# Substitutions at a helical binder's interface with anaphase-promoting complex subunit 10

The target is anaphase-promoting complex subunit 10 from *Blastocystis hominis*, and the binder is a minibinder of 85 residues.

Target sequence: MDSTENISSEATWVVSSAELDHGVGNMIDGNIATYWQSNGEGPHVIEIHFASRKIITCIRFYISYATDTTYSPLLISVLYGDDGSTFQEYETFQVGEINDWYTLQTTVDGEPLKAFSLQVVISEMHHSGKNTRLRQVEIISPKESSSTSLDLFTYSDPYLNTFLSIR

Starting binder sequence: SKAERQALIERLRKFQLFQLYIIRKLEEKIDSGKKSSKKSKEALEKMEKAYQEVNKQANEFEKGAPADAVLKARDKFLDILEQYQ

Here is the predicted structure of the unmutated complex.
Amino acid sequence: MDSTENISSEATWVVSSAELDHGVGNMIDGNIATYWQSNGEGPHVIEIHFASRKIITCIRFYISYATDTTYSPLLISVLYGDDGSTFQEYETFQVGEINDWYTLQTTVDGEPLKAFSLQVVISEMHHSGKNTRLRQVEIISPKESSSTSLDLFTYSDPYLNTFLSIR
Amino acid sequence: SKAERQALIERLRKFQLFQLYIIRKLEEKIDSGKKSSKKSKEALEKMEKAYQEVNKQANEFEKGAPADAVLKARDKFLDILEQYQ
């Protein structure tokens, strides 16, 4: 994973519902002890929006069935979209009784997923639960090479070029 | 109050979606060559930084921080948008 990074904090996160004190920030804070919890009618939807099209190599979900029980997700759909309100399904999958990271690869036969937006739809929870939790969601993207960044700095603000020359 | 805080959070999230729409449209025009000036690229860079600050401060506000910082961040983005036009 030398060339990847978690870009969750770059996105705007909008959820279909949230219990007070269990909002979207609890899914992206790097703390598996905190969680987002829904409190509305299902299916439960997480929308993730980036300022630019991102290359996404995988999406990681931290799930603790032992702790969350009827709130633990069972059936998850991931969708993606470009430049609007329309979404295409990437994959629908079931999550077992796990207490660990679940990793969804979003690279198929060498073609990484590219999207401005993602949707995570949780349509079923274990034991027919009505509401759900997620403790972390990480959107993983490739890092840009440092040798490429020199050209970017030469096209940027003149004060930045001065700053770089001092180093 | 908690209800007022929640209502502002929801408005801020809608504002963030507006910010993303503006940024995506400017980026699209720059990529297509319709707006390729140094001014346009600098505006895009400034808007992206301001968006990230609004996002950061909105998350802090949701956790209980005072509204001052997020509203200042919102206004900075609006100032950049006004100057670019």

Every structure and every binding outcome below was computed by modelling the complex and scoring its interface; none was measured.

## K38D

Introducing K38D into the binder was predicted to leave its affinity for the target about the same. K38 sat on helix 2 and made no steady contact with the target, and neither did D38. The modelled pose shifted, but reversing a charge this far from the interface probably had little to act on. The incumbent kept K38.

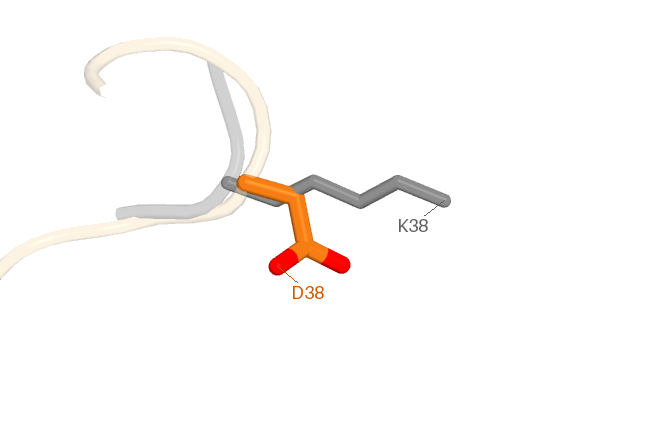
Close-up of K38D, with the old side chain in gray and the new one in orange; no target residue is close enough to be drawn. In every panel, a dashed line is a polar contact in that particular model; some don't hold up in repeat predictions, and the text doesn't count them.

## R13W

Once R13W was introduced, the interaction between binder and target was predicted to weaken greatly. On helix 1, R13 had only grazed the target's T12, W13, V14 and V24. With W13 in the binder, the model could not settle on a reliable placement, so no new contacts can be read. The bulk of tryptophan may have been hard to fit against this surface. R13 stayed.

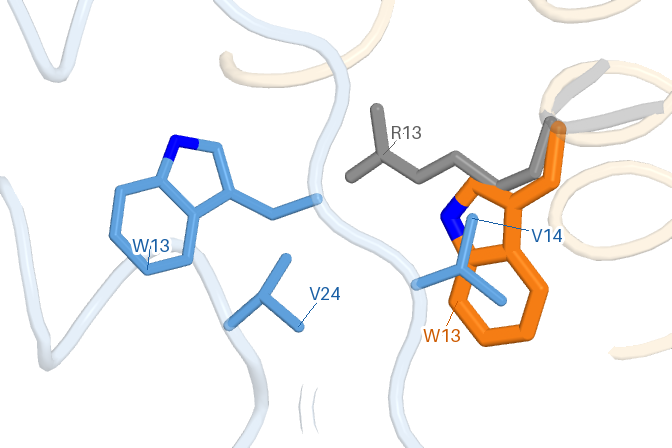
Close-up of R13W near the target's W13, V14 and V24.

## Y51F

Following Y51F, the complex with the target was predicted to be less stable. Y51, on helix 2, had hydrogen-bonded to the target's T12 and to the backbone of its E10 and T12. F51 packed against the target's T12 and A51 instead, and the pose shifted. Phenylalanine is tyrosine without the hydroxyl, so the lost hydrogen bonds are the likely cause. The variant was set aside.

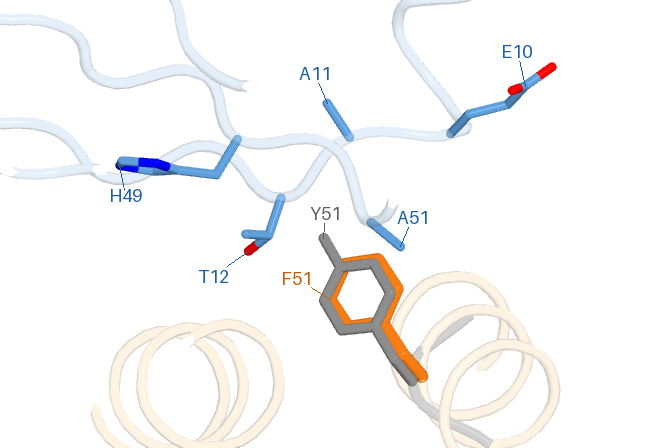
Close-up of Y51F with the target's E10, A11, T12, H49 and A51.

## L20I

Under L20I, the modelled interface with the target became far stronger. Residue 20 lies on helix 1, and both L20 and I20 packed on the target's H49, F50 and A51. The contacts therefore do not explain the size of the gain. Leucine and isoleucine are equally greasy but differently branched, so a better fit is possible, though unproven. I20 was carried forward.

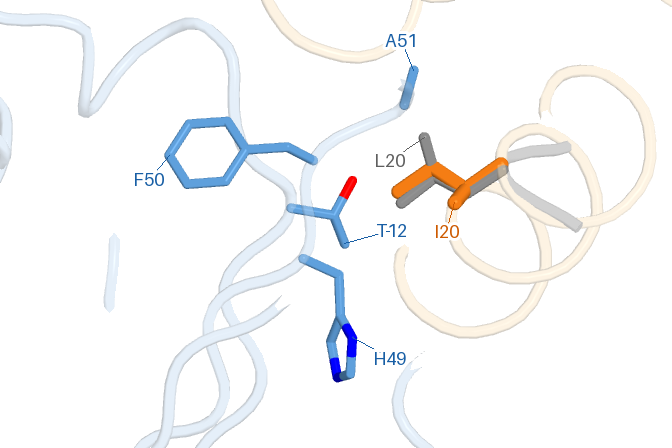
Close-up of L20I with the target's T12, H49, F50 and A51.

## Y51P

Y51P was evaluated for its effect on binding to the target, and the computed call was strongly unfavorable. In the new incumbent, Y51 still hydrogen-bonded to T12 and to the backbone of E10 and T12 on the target, and it now packed on the target's A51 as well. With P51 no trustworthy pose emerged. Proline has no hydroxyl and tends to disrupt helices, so either loss could have contributed. Y51 was retained.

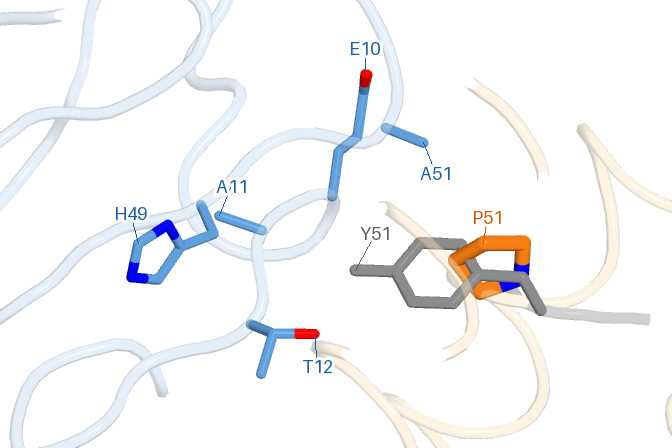
Close-up of Y51P with the target's E10, A11, T12, H49 and A51.

## Y51F, beside I20

Introducing Y51F into the binder that now carried I20 was predicted to lower its affinity for the target by a large margin. F51 kept the packing on the target's A51 but lost every hydrogen bond Y51 had made to E10 and T12, and the pose moved. As before, the missing hydroxyl is the likeliest reason: this spot seems to need a polar group as well as an aromatic ring. Y51 remained in the incumbent.

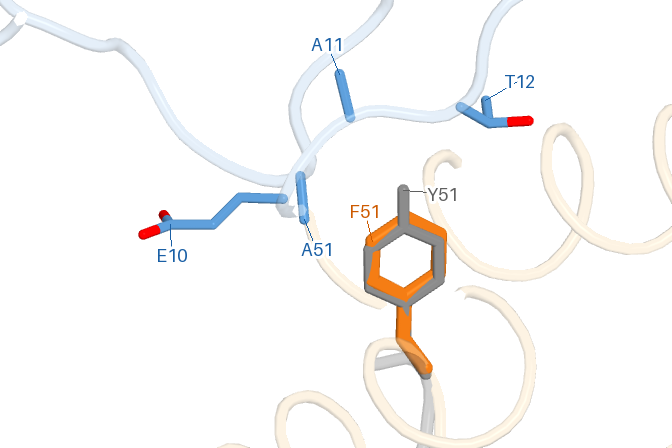
Close-up of Y51F in the I20 binder, with the target's E10, A11, T12 and A51.

## E62K

Once E62K was introduced, the predicted interaction between binder and target weakened severely. E62, on helix 2, had packed on the target's G23 and hydrogen-bonded to the backbone of its V24 and G25. K62 gave no dependable pose. The swap replaced a negative group with a positive one, which probably could not take over those hydrogen bonds. E62 stayed.

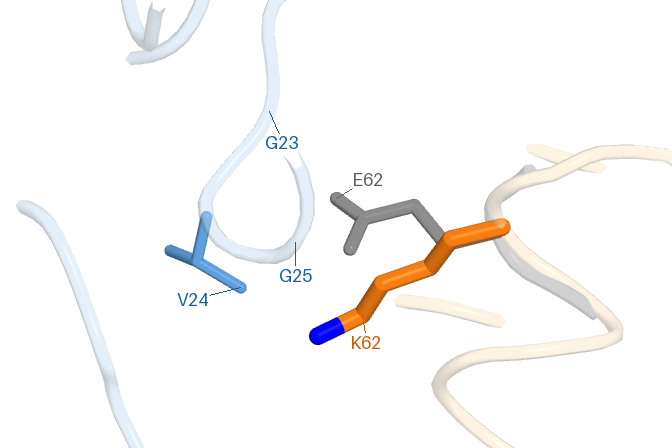
Close-up of E62K with the target's G23, V24 and G25.

## R24K

Following R24K, the complex with the target was predicted to be less stable. R24, on helix 1, had hydrogen-bonded to the target's S117 and to the backbone of F50 and F116, formed a salt bridge with D83, and packed on F116. K24 kept only the packing on F116 and added a hydrogen bond to the backbone of D82, in a shifted pose. Lysine has the same charge but fewer hydrogen-bonding groups, which fits the loss. The incumbent kept R24.

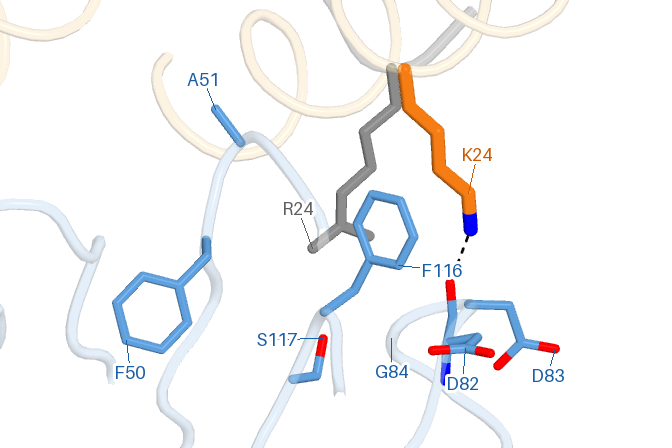
Close-up of R24K with the target's F50, A51, D82, D83, G84, F116 and S117.

## L17H

Under L17H, the interface with the target was predicted to become far weaker. L17, on helix 1, had packed on the target's T12, V14 and H49. H17 left the model without a convincing pose. A more polar ring was probably a poor replacement for a greasy side chain in this packed spot. L17 was kept.

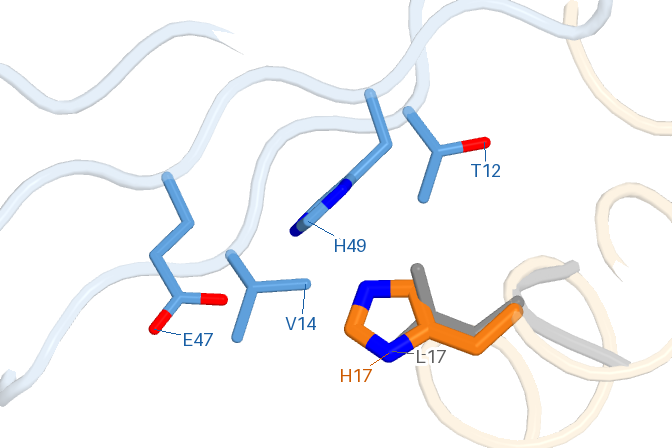
Close-up of L17H with the target's T12, V14, E47 and H49.

## R5K

R5K was evaluated for its effect on binding to the target, and the computed call was favorable. Neither R5 nor K5, near the start of helix 1, made a steady contact in this comparison. The pose shifted, but nothing in the contacts accounts for the gain, and the positive charge was unchanged. K5 joined I20 in the incumbent.

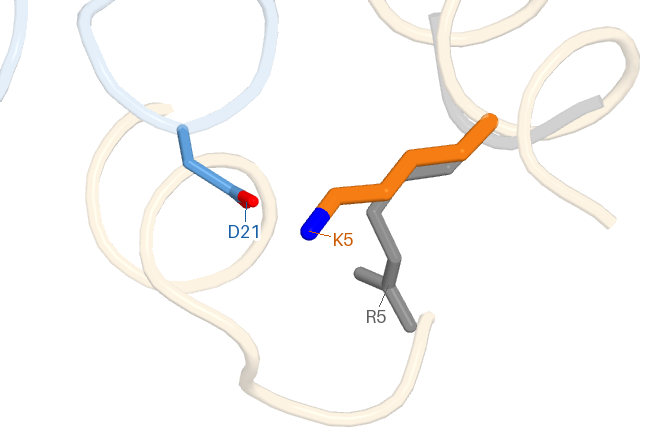
Close-up of R5K near the target's D21.

## E62D

Introducing E62D into the binder was predicted to raise its affinity for the target. D62 reproduced the contacts of E62: packing on the target's G23 and hydrogen bonds to the backbone of V24 and G25. Elsewhere, the binder's E28 no longer sat close to the target's D83, so relief of repulsion between two negative charges may have helped. D62 was carried forward.

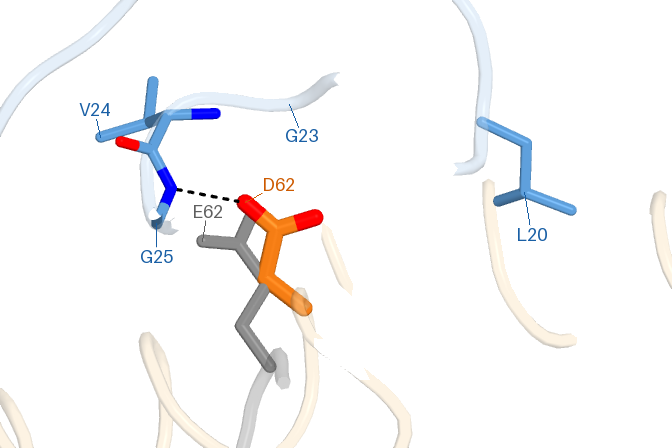
Close-up of E62D with the target's L20, G23, V24 and G25.

## K63A

Once K63A was introduced, the interaction between binder and target was predicted to weaken dramatically. K63, beside D62 on helix 2, had packed on the target's G25 and D29 and formed a salt bridge with D29. A63 held no steady contact. An uncharged methyl group cannot replace a salt bridge, which likely explains much of the loss. K63 stayed.

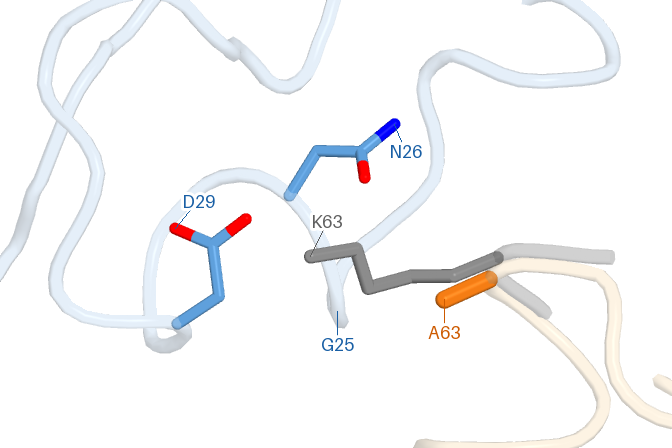
Close-up of K63A with the target's G25, N26 and D29.

## R24Q, E28K, D62E and K63A

Following R24Q, E28K, D62E and K63A together, the complex with the target was predicted to be far less stable. Q24 kept a hydrogen bond to the backbone of the target's F50 and packing on F116, but lost the hydrogen bonds to S117 and to the backbone of D83 and F116. E62 now only brushed G23, V24 and G25, and A63 touched nothing steadily. Residue 28 had no steady contact either way, while the binder's N55 lost its hydrogen bond to the backbone of E10.

K63A alone had already been predicted to be very costly, so it may account for much of this; the other shares cannot be separated. None of the four was kept.

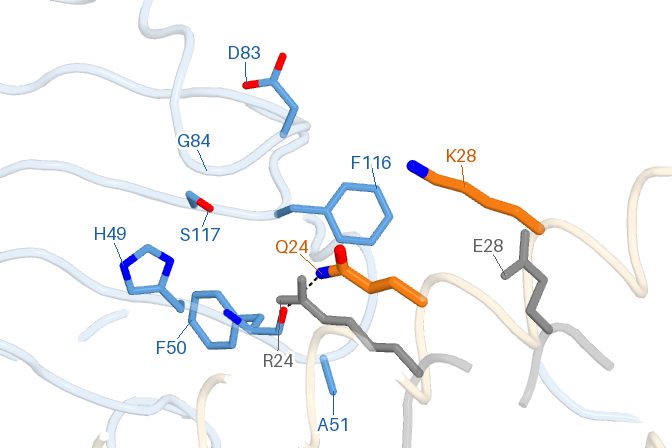
Close-up of R24Q and E28K with the target's H49, F50, A51, D83, G84, F116 and S117.

## K38E

Under K38E, the modelled interface with the target became neither appreciably stronger nor weaker. As with K38D, residue 38 had no steady contact before or after, although the pose shifted. Its distance from the target is the simplest explanation. K38 remained.

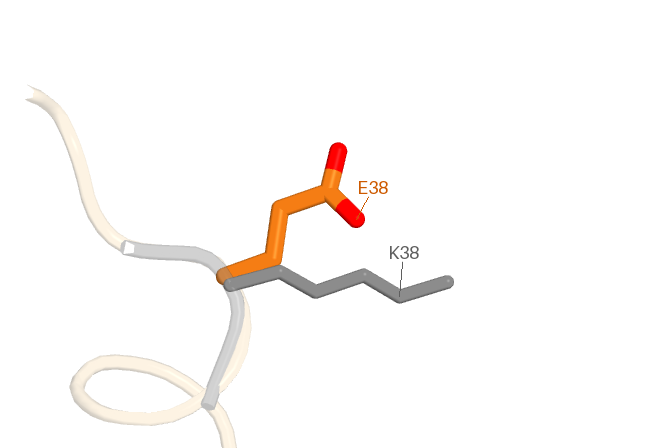
Close-up of K38E; no target residue is close enough to be drawn.

## R13V, K29D, S36T and E48N

R13V, K29D, S36T and E48N were evaluated together for their effect on binding to the target, and the computed call was favorable. On helix 1, R13 had packed on the target's V24, whereas V13 packed on V14. On helix 2, N48 lightly touched A51, where E48 had made no steady contact. Residues 29, on helix 1, and 36, in the loop, stayed clear of the target.

The gain came even though Y51 lost its hydrogen bond to the backbone of E10. A small greasy side chain suits a valine neighbor, but no variant isolated V13, so the credit belongs to the set. All four were carried forward.

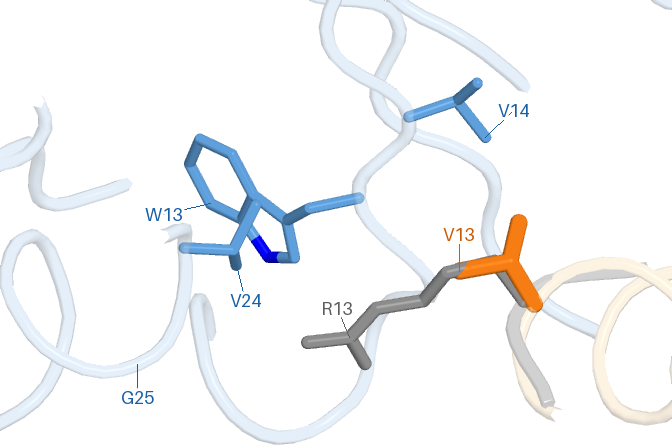
Close-up of R13V with the target's W13, V14, V24 and G25.

## L17F

Introducing L17F into the binder was predicted to lower its affinity for the target drastically. F17 still packed on the target's V14 and H49 but lost T12. Other contacts went too: K5 with L20, V13 with V14, and R24 with the backbone of F116. Phenylalanine is also greasy, so its bulkier ring may have disturbed the fit. L17 stayed.

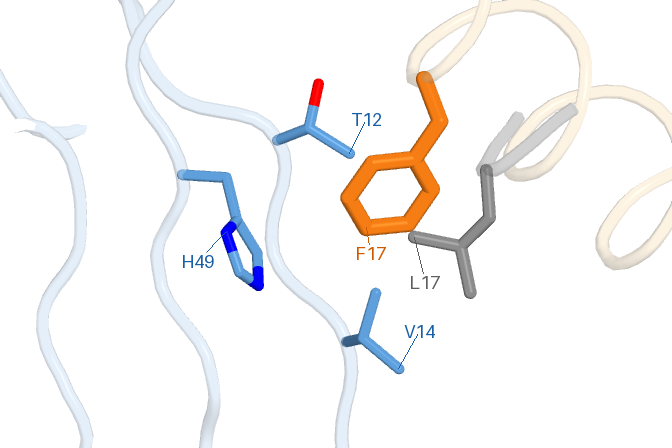
Close-up of L17F with the target's T12, V14 and H49.

## K5E, Q6N, Q16L and K63Y

Once K5E, Q6N, Q16L and K63Y were introduced together, the predicted interaction between binder and target weakened sharply. E5 lost the packing that K5 had gained on the target's L20, and N6 lost a glancing contact there. L16 still packed on T12. Y63 moved to L20, giving up the salt bridge with D29.

The pose shifted: N55 gained hydrogen bonds to T12 and the backbone of A11, but K2 lost L20, and L17 lost T12 and V14. Losing the charge at 63 may have mattered, as K63A had suggested, but the four effects cannot be divided. The incumbent was unchanged.

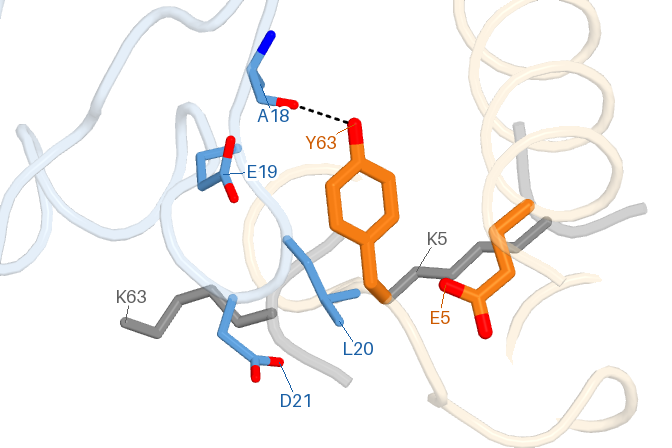
Close-up of K63Y and K5E with the target's A18, E19, L20 and D21.

## The final design

The best design overall carried L20I, R5K, E62D, R13V, K29D, S36T and E48N, and was predicted to bind far better than the starting binder.

Final binder sequence: SKAEKQALIERLVKFQLFQIYIIRKLEEDIDSGKKTSKKSKEALEKMNKAYQEVNKQANEFDKGAPADAVLKARDKFLDILEQYQ

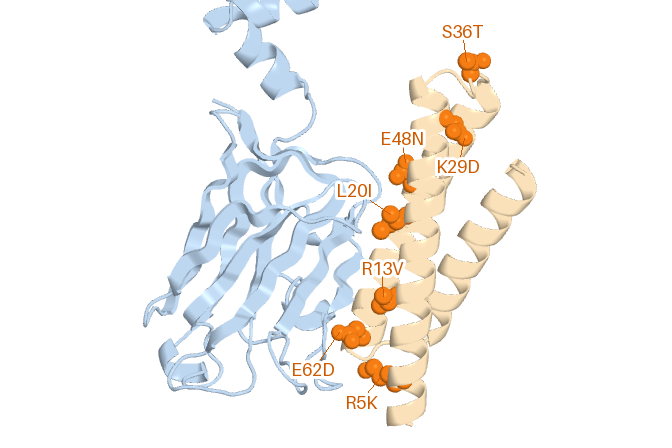
The whole final complex, with the target in pale blue, the binder in pale orange, and the side chains that differ from the start as orange spheres.

## What this target wants from a binder

The predictions favor a greasy strip on helix 1. Position 17 wants leucine against the target's T12, V14 and H49; histidine and phenylalanine both fared far worse. Position 20 favors isoleucine over leucine against H49, F50 and A51, for reasons the contacts do not show. Valine at 13 looks suitable beside V14, though it was tested only in company; tryptophan there, in the starting design, did badly.

Around that strip, particular polar groups matter. Position 51 needs tyrosine, whose ring packs on A51 while its hydroxyl serves the T12 region. Position 24 favors arginine, which reaches F50, F116 and S117; lysine was worse, and glutamine was tried only in a losing set. Position 62 needs a negative side chain for the backbone of V24 and G25, with aspartate favored over glutamate. Position 63 favors lysine, which pairs with D29.

Position 5 favored lysine over arginine, without a clear reason. Position 38 tolerated a reversed charge, as might be expected away from the interface.

What to avoid, on these predictions, is removing the hydroxyl at 51, reversing the charge at 62, losing the charge at 63, or putting a ring at 17. Similar contacts do not guarantee similar outcomes, as position 20 showed.